The surface this antibody Fv covers combines a helix, neighbouring strands and nearby loops, with hydrophobic side chains set among charged ones. It belongs to a putative response regulator receiver (CheY-like protein) from Alphaproteobacteria.

Target: MSSQPFARRSILIVEDEYFLADDFAAAFRRLGADVIGPMCDIDEAQVLLRSGQPVDAAVLDINVRTEMIFPVARMLRERNIPFVFTTGYDKASILPEFADVPHWEKPVDVMSVANVLATMVGAR

Starting design: VH: QVQLVQSGAEVKKPGASVKVSCKASGYTFTRTLTHWVRQAPGQGLEWVGWIFIKSGNTFYAQKFRGRVTMTRDTSISTAYMELSRLRSDDTAVYYCARAPYDEDNLIAFFDPWGRGTLVTVSS VL: QAVLTQPPSVSGAPGQRVTISCTGSSSNIGAYFNVHWYQQLPGTAPKLLIYEDDKRASGVPDRFSGSKSGTSASLAITGLQAEDEADYYCQSGDSSLKARVFGGGTQLTVL

Computed backbone of the complex, before any changes:
């Protein structure tokens, strides 16, 4: 088993809860990733993607500062970039177009999320 | 009038550090992403990395990780790039460039560029 | 070692059309990344010329045009003028390097 499933991979994290964002960043870095973010601003994520920053996979909080992540998810989908969702206690609804996307309700185990995302990225 | 004013030329010895500044005016500094690009004498352009001004998030080209730090001071609309453990092949003009993230059909890629800061590393 | 390949130089007479190629791969131009072009006059900073493959930056004459096909991009300059003498760089993202990448540059000479 590889201990570095994200070696040479860039992982975008969009999460506005400080400690969870930090936990994700640390977990992905331990697994070999170049972490982009964590970002707590959906506008920054959109600008980054439009600017051509390479992204291999993403972890997306559905509701960030009362805004929905779905424009970012749509951009990633169009580029065939794998991503997963986290959701808060308010249980913001996942749009039907993303019903196939793995998701976790908070509180989450960041390693469980990372392991699923590794499977989605590591299809070679 | 949108401008990026960079600090003056620097001469450094190998092993030293340099900190280049880039003062922005004529636009909302905190709604931008600042890139740093360098150009060795007679050579092409090489991307160093970016910083989101609002959040302070950074991302560096792998070649520079561990040696470069990008920061900003929003109170004086200034971005900084510090490069440590300088080598002679770090001799280059270092440019800052704006990439605004404005929805109103603003030019979203490197525009404008600063005039550059020559960093010379020699013994 | 430029990831995007440009001819080192091109030349043309005033009034002629020249093209500058930018050849990449499936990890950059052939992926979802847009191509941008910059003009660098001698002794000056680069200036945005073409963005998002084919859009002209503000103040750029319509005799400059960009295009992208497959893993390559092209800059065309019609009605060539002496003031067009400069270095030209293409730029893209690259998914293998996780970086922004530039072409090696093309020196345009107006004869």
């Amino acid at each position: 088993m590889s201990s570095q499933p994200f070696a040479r991979r860039s992982i975008l994290i969009v999460e506005d809860e400080y400690f969870l964002a930090d936990d994700f960043a640390a977990a992905f870095r331990r697994l070999g990733a170049d972490v982009i973010g964590p970002m707590c601003d959906i506008d920054e994520a959109q600008v980054l993607l439009r600017s051509g920053q390479p992204v291999d996979a993403a972890v997306l909080d559905i509701n960030v500062r009362t805004e929905m992540i779905f424009p970012v998810a749509r951009m990633l989908r169009e580029r065939n970039i794998p991503f997963v969702f986290t959701t808060g206690y308010d249980k913001a609804s996942i749009l039907p177009e993303f019903a196939d996307v793995p998701h976790w309700e908070k509180p989450v185990d960041v390693m469980s999320v990372a392991n699923v995302l590794a499977t989605m990225v590591g299809a070679r | 009038q949108v401008q990026l004013v960079q600090s003056g030329a620097e001469v450094k010895k190998p092993g030293a550090s340099v900190k280049v500044s880039c003062k922005a005016s004529g636009y909302t500094f905190t709604r931008t992403l600042t890139h740093w690009v360098r150009q060795a004498p007679g050579q092409g352009l090489e991307w160093v990395g970016w910083i989101f001004i609002k959040s302070g998030n950074t991302f560096y080209a792998q070649k520079f990780r561990g040696r470069v730090t990008m920061t900003r001071d929003t109170s004086i609309s200034t971005a900084y790039m510090e490069l440590s453990r300088l080598r002679s092949d770090d001799t280059a003009v270092y440019y800052c460039a704006r990439a605004p993230y404005d929805e109103d059909n603003l030019i979203a890629f490197f525009d404008p560029w600063g005039r550059g800061t020559l960093v010379t590393v020699s013994s | 070692q430029a990831v995007l390949t440009q001819p080192p130089s091109v030349s043309g007479a005033p009034g002629q059309r020249v093209t500058i190629s930018c050849t990449g791969s499936s990890s950059n131009i052939g992926a979802y990344f847009n191509v941008h072009w910059y003009q660098q006059l001698p002794g000056t900073a680069p200036k945005l010329l073409i963005y998002e493959d084919d859009k002209r930056a503000s103040g750029v004459p319509d005799r400059f045009s960009g295009s992208k096909s497959g893993t390559s991009a092209s800059l065309a300059i019609t009605g060539l003028q002496a003031e067009d003498e400069a270095d030209y760089y293409c730029q893209s993202g690259d998914s293998s390097l996780k970086a922004r990448v530039f072409g090696g540059g093309t020196q345009l000479t107006v004869l």

Binder residues carry H: or L: for the heavy or light chain, target residues have no prefix, and numbering is sequential along each chain. All structures and outcomes here are computed, not measured, and real binding may differ.

## Candidate 1

Problem: L:Arg100, in CDR-L3, rests against Ser51 and hydrogen-bonds to its side chain and backbone. What does L:R100S do?

Solution: It is expected to hurt relative to the start. No reliable pose emerges, but serine may be too short to reach this end of the helix.

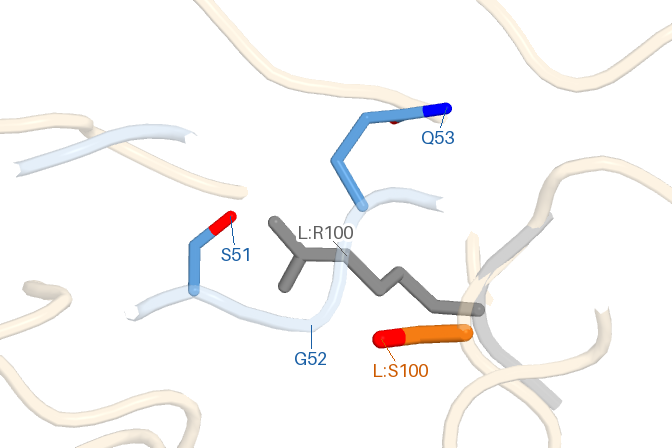
L:R100S beside Ser51, Gly52 and Gln53, with the old side chain gray, the new one orange and target residues blue. In every panel, a dashed line is a polar contact in that particular model; a bond that most other predictions lack is treated as absent in the text.

## Candidate 2

Problem: H:Phe59, in CDR-H2, lies against Asp34, Ile36 and Gln53. How does H:F59P fare?

Solution: Proline is expected to hurt. Its placement is uncertain, but it removes a broad aromatic face and may also distort the backbone.

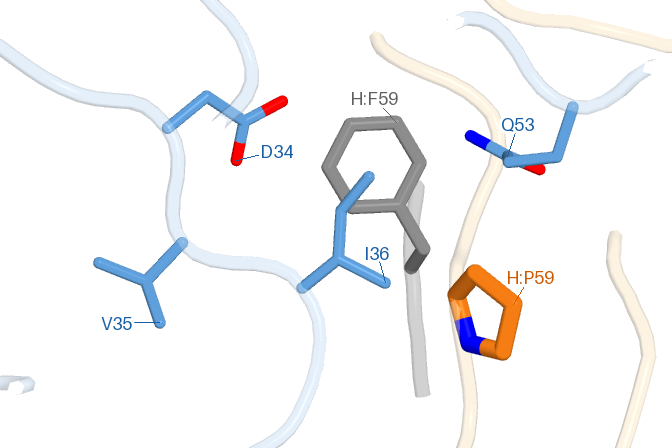
H:F59P with Asp34, Ile36 and Gln53.

## Candidate 3

Problem: L:Phe33, in CDR-L1, covers the loop residues Gly52 and Pro54. What follows from L:F33L?

Solution: This substitution is expected to hurt. The complex cannot be modelled with confidence; a flat ring plausibly fits over glycine and proline better than branched leucine does.

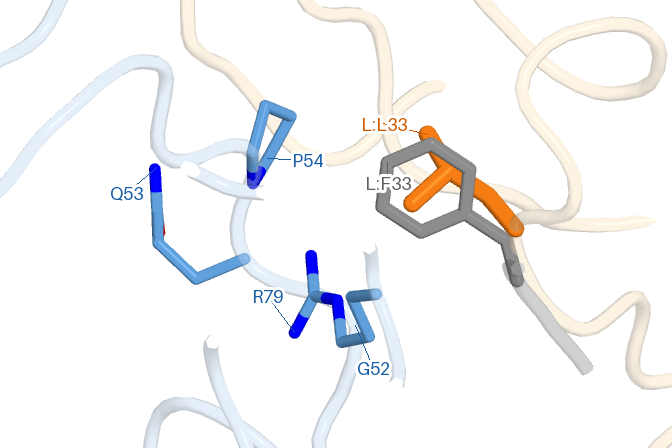
L:F33L near Gly52 and Pro54.

## Candidate 4

Problem: H:F59R puts a positive charge where the ring meets Asp34, Ile36 and Gln53. Does it help or hurt?

Solution: Arginine is expected to hurt. Its contacts remain unresolved, though any attraction to Asp34 apparently fails to repay the loss of the ring.

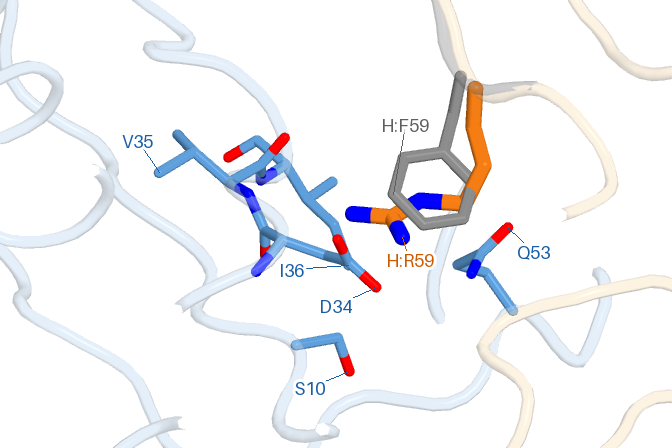
H:F59R laid onto the earlier design's pose, near Asp34, Ile36 and Gln53.

## Candidate 5

Problem: L:Lys98, in CDR-L3, forms a salt bridge with Asp56, hydrogen-bonds to the Arg8 backbone and touches Arg9 and Ser10. What happens with L:K98N?

Solution: It is expected to help greatly, and this candidate becomes the current lead. Asparagine gives up the salt bridge and the Arg9 contact, keeps the Arg8 bond and Ser10 packing, and adds hydrogen bonds to Ser10 and Asp34. A compact amide, both donor and acceptor, probably suits these polar strand residues better than a long cation.

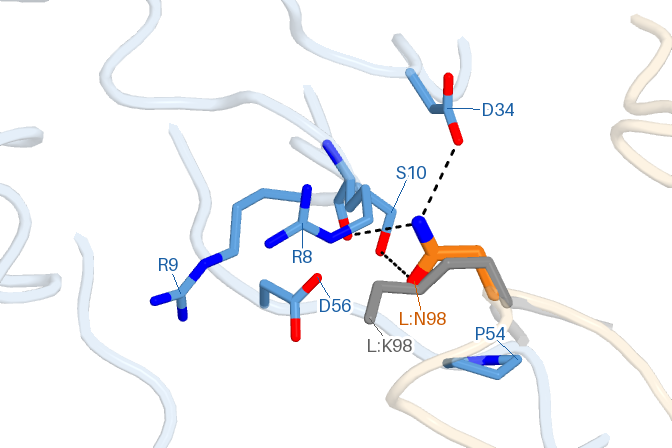
L:K98N among Arg8, Ser10, Asp34 and Asp56.

## Candidate 6

Problem: In the current lead, L:Arg100 hydrogen-bonds to the side chain and backbone of Ser51. How does L:R100Q compare?

Solution: Glutamine is expected to help, and it joins L:K98N in the current lead. It bonds to the Gly52 backbone instead, while H:Trp50 loses its packing against Gln53. Unlike serine, glutamine seems long enough to reach the target, and a positive charge appears unnecessary.

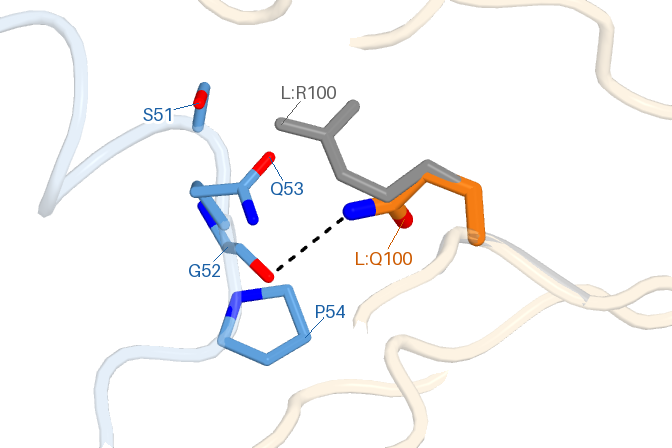
L:R100Q beside Ser51 and Gly52.

## Candidate 7

Problem: H:Phe52, in CDR-H2, leans on Glu44 and Val47 of the helix. What is the effect of H:F52N?

Solution: The change is expected to hurt badly. Asparagine still meets Glu44 but loses Val47, suggesting that this helix face needs hydrophobic cover.

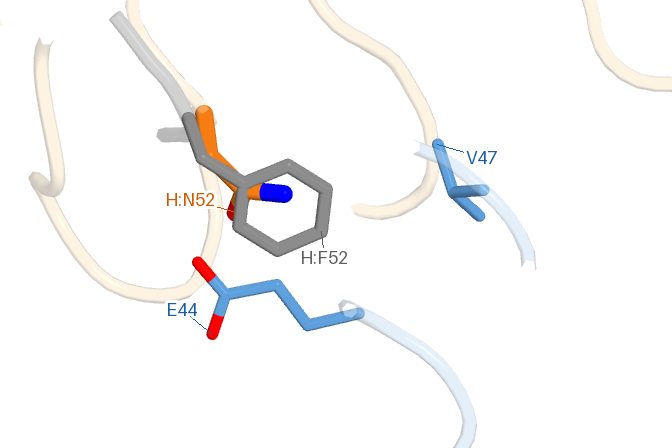
H:F52N with Glu44 and Val47.

## Candidate 8

Problem: H:F59H exchanges the ring lying on Asp34, Ile36 and Gln53 for an imidazole. What results?

Solution: Histidine is expected to hurt a great deal. It touches only Ile36, and H:Asn57 loses contact with Gly37. The smaller, more polar ring probably cannot span the patch.

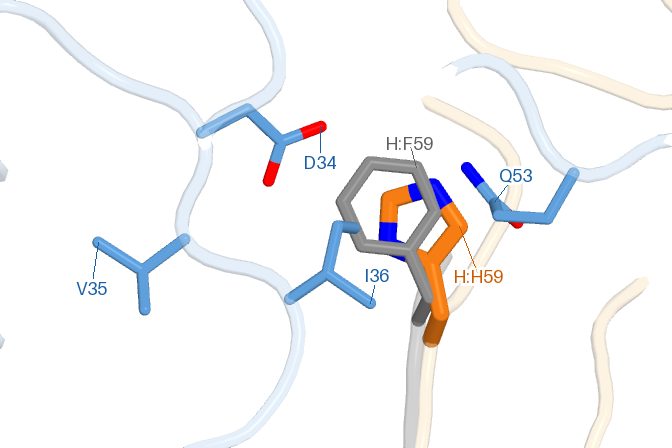
H:F59H near Asp34, Ile36 and Gln53.

## Candidate 9

Problem: L:Asp94, in CDR-L3, only grazes Pro54. What does L:D94F bring?

Solution: It is expected to hurt. Phenylalanine makes the same marginal contact, so the contacts do not explain the result.

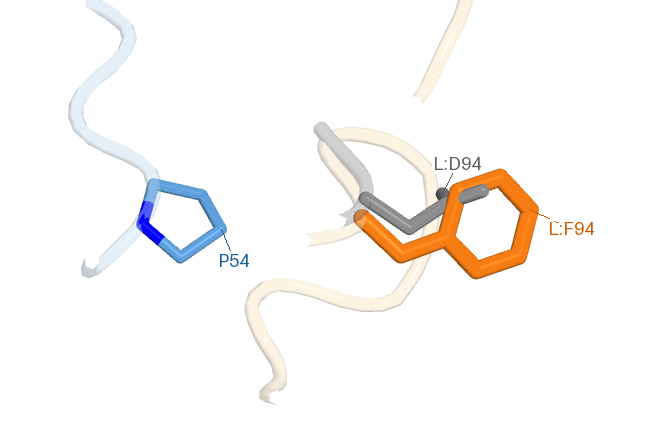
L:D94F beside Pro54.

## Candidate 10

Problem: H:Phe59 still covers Asp34, Ile36 and Gln53. How does H:F59P fare now that the current lead carries L:K98N + L:R100Q?

Solution: Here it is expected to hurt severely. Again there is no dependable pose, and the light-chain substitutions do not seem to make the ring dispensable.

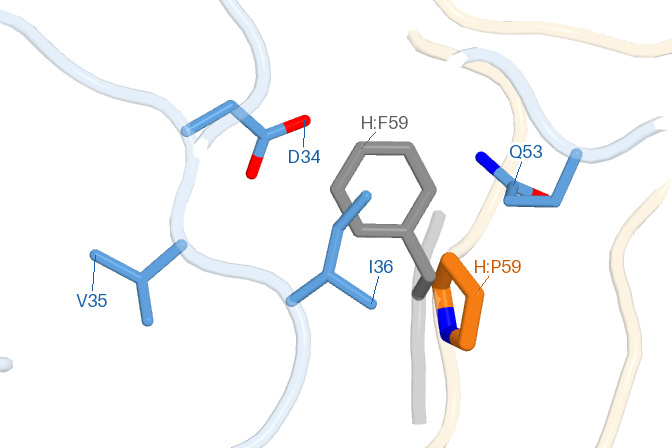
H:F59P with Asp34, Val35, Ile36 and Gln53.

## Candidate 11

Problem: H:Asn57, in CDR-H2, touches Gly37 and hydrogen-bonds to the Pro38 backbone. Which way does H:N57R go?

Solution: It is expected to hurt greatly. Yet arginine keeps both interactions, adds packing against Pro38 and Met39, and forms a salt bridge with Glu44. Elsewhere, H:Phe109 meets Ser51, and H:Lys54 is no longer near the like charge of target Arg65. These apparent gains leave the outcome unexplained.

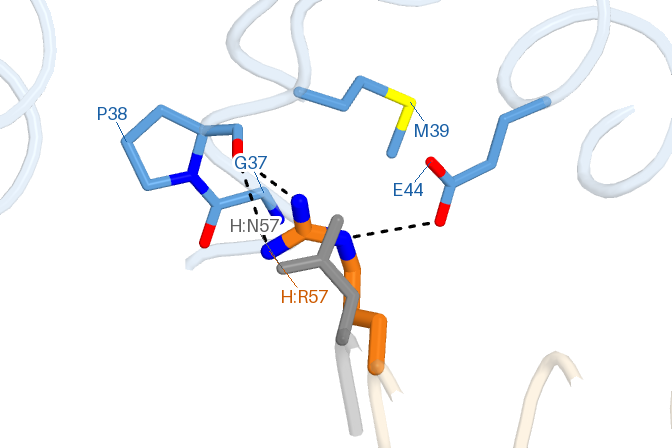
H:N57R with Gly37, Pro38, Met39 and Glu44.

## Candidate 12

Problem: L:Asn98 sits against Ser10 and hydrogen-bonds to Asp34 and the Arg8 backbone. What comes of L:N98W?

Solution: Tryptophan is expected to hurt badly. No trustworthy pose is found, but its rigid bulk probably fits this polar site poorly and cannot reproduce the amide's bonds.

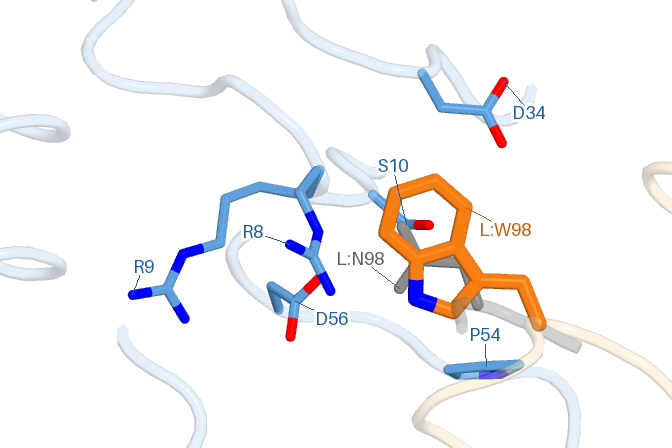
L:N98W among Arg8, Ser10 and Asp34.

## Candidate 13

Problem: H:Trp50, in CDR-H2, contacts Ile36 and Leu48 and hydrogen-bonds to Gln53. How does H:W50M compare?

Solution: By a wide margin, it is expected to hurt. Methionine only rests against Gln53, and H:Asn57 loses Gly37. The indole likely matters because it bridges strand and helix while donating a hydrogen bond.

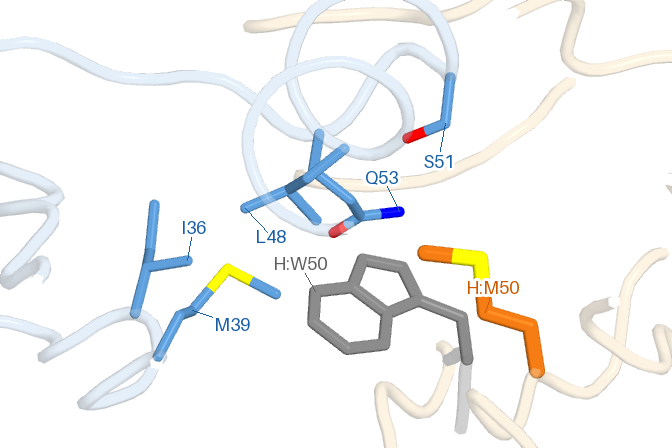
H:W50M with Ile36, Leu48 and Gln53.

## Candidate 14

Problem: L:D94I places a branched aliphatic side chain where aspartate brushes Pro54. What is the outcome?

Solution: Isoleucine is expected to hurt severely. It too hardly reaches Pro54, and the contact between H:Asn57 and Gly37 disappears, which seems too little to explain so large an effect.

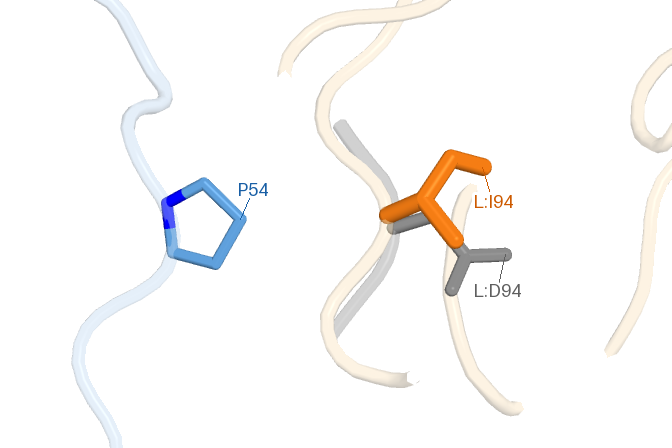
L:D94I near Pro54.

## Candidate 15

Problem: L:D94Y replaces the same aspartate, at the fringe of Pro54, with a hydroxyl-bearing ring. How does it fare?

Solution: This substitution is expected to hurt greatly. Contact with Pro54 stays minimal. Since all three larger, uncharged replacements fall behind, aspartate may support the shape of CDR-L3 itself.

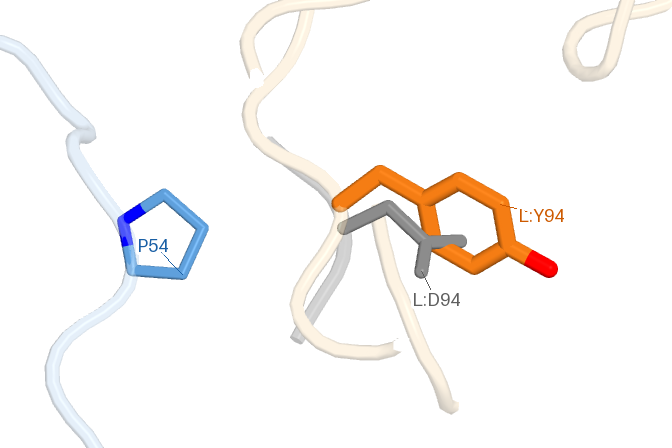
L:D94Y beside Pro54.

## Candidate 16

Problem: H:Thr34, in CDR-H1, has no consistent contact with the target. What does H:T34M do?

Solution: It is expected to help greatly and is carried into the current lead. Methionine makes no stable contact either, but H:Asp104 in CDR-H3 now meets Gln46 and forms a backbone hydrogen bond with Arg50, while approaching the like-charged Asp43. H:Lys54 is no longer close to target Arg65, and H:Asn57 lets go of Gly37 and Pro38. Methionine may repack the heavy domain and so reposition its loops against the helix.

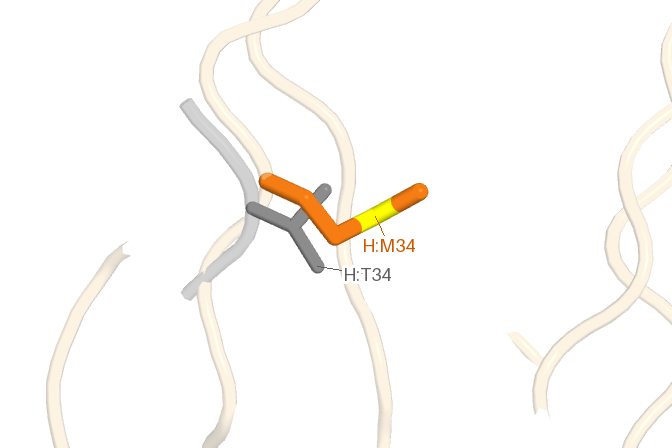
H:T34M, with no target residue close enough to be drawn.

## What this target wants

The best design overall carries H:T34M + L:K98N + L:R100Q. It ranks far above the start, and its interface is predicted with confidence.

Final design: VH: QVQLVQSGAEVKKPGASVKVSCKASGYTFTRTLMHWVRQAPGQGLEWVGWIFIKSGNTFYAQKFRGRVTMTRDTSISTAYMELSRLRSDDTAVYYCARAPYDEDNLIAFFDPWGRGTLVTVSS VL: QAVLTQPPSVSGAPGQRVTISCTGSSSNIGAYFNVHWYQQLPGTAPKLLIYEDDKRASGVPDRFSGSKSGTSASLAITGLQAEDEADYYCQSGDSSLNAQVFGGGTQLTVL

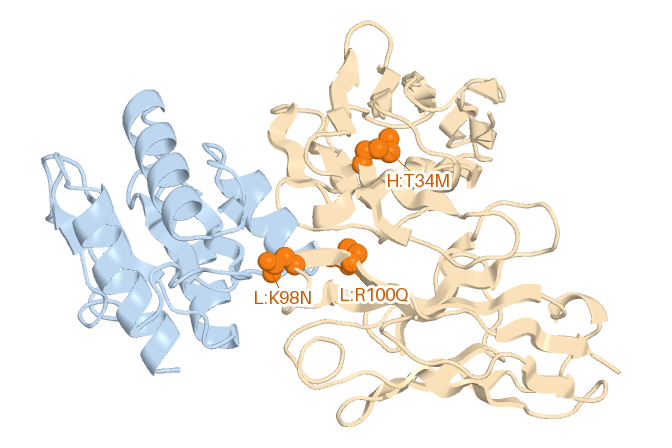
The final complex, with the target pale blue, the binder pale orange and side chains that differ from the start as orange spheres.

The predictions favor aromatic cover: H:Trp50 across Ile36 and Leu48, H:Phe52 on the helix around Val47, H:Phe59 over Asp34, Ile36 and Gln53, and L:Phe33 on Gly52 and Pro54. Every replacement tried for these rings is expected to hurt. CDR-H3 adds helix contacts through H:Tyr101, H:Asp104, H:Leu106 and H:Phe109, though no substitution tests them.

At the polar edge, they favor neutral amides of suitable length: L:Asn98 for Arg8, Ser10 and Asp34, and L:Gln100 for the Gly52 backbone. Behind the interface they favor H:Met34, probably as support for the loops.

They argue against tryptophan in place of L:Asn98, serine in place of L:Gln100, bulky hydrophobic replacements for L:Asp94, and arginine in place of H:Asn57, where extra contacts still yield a poorer predicted design.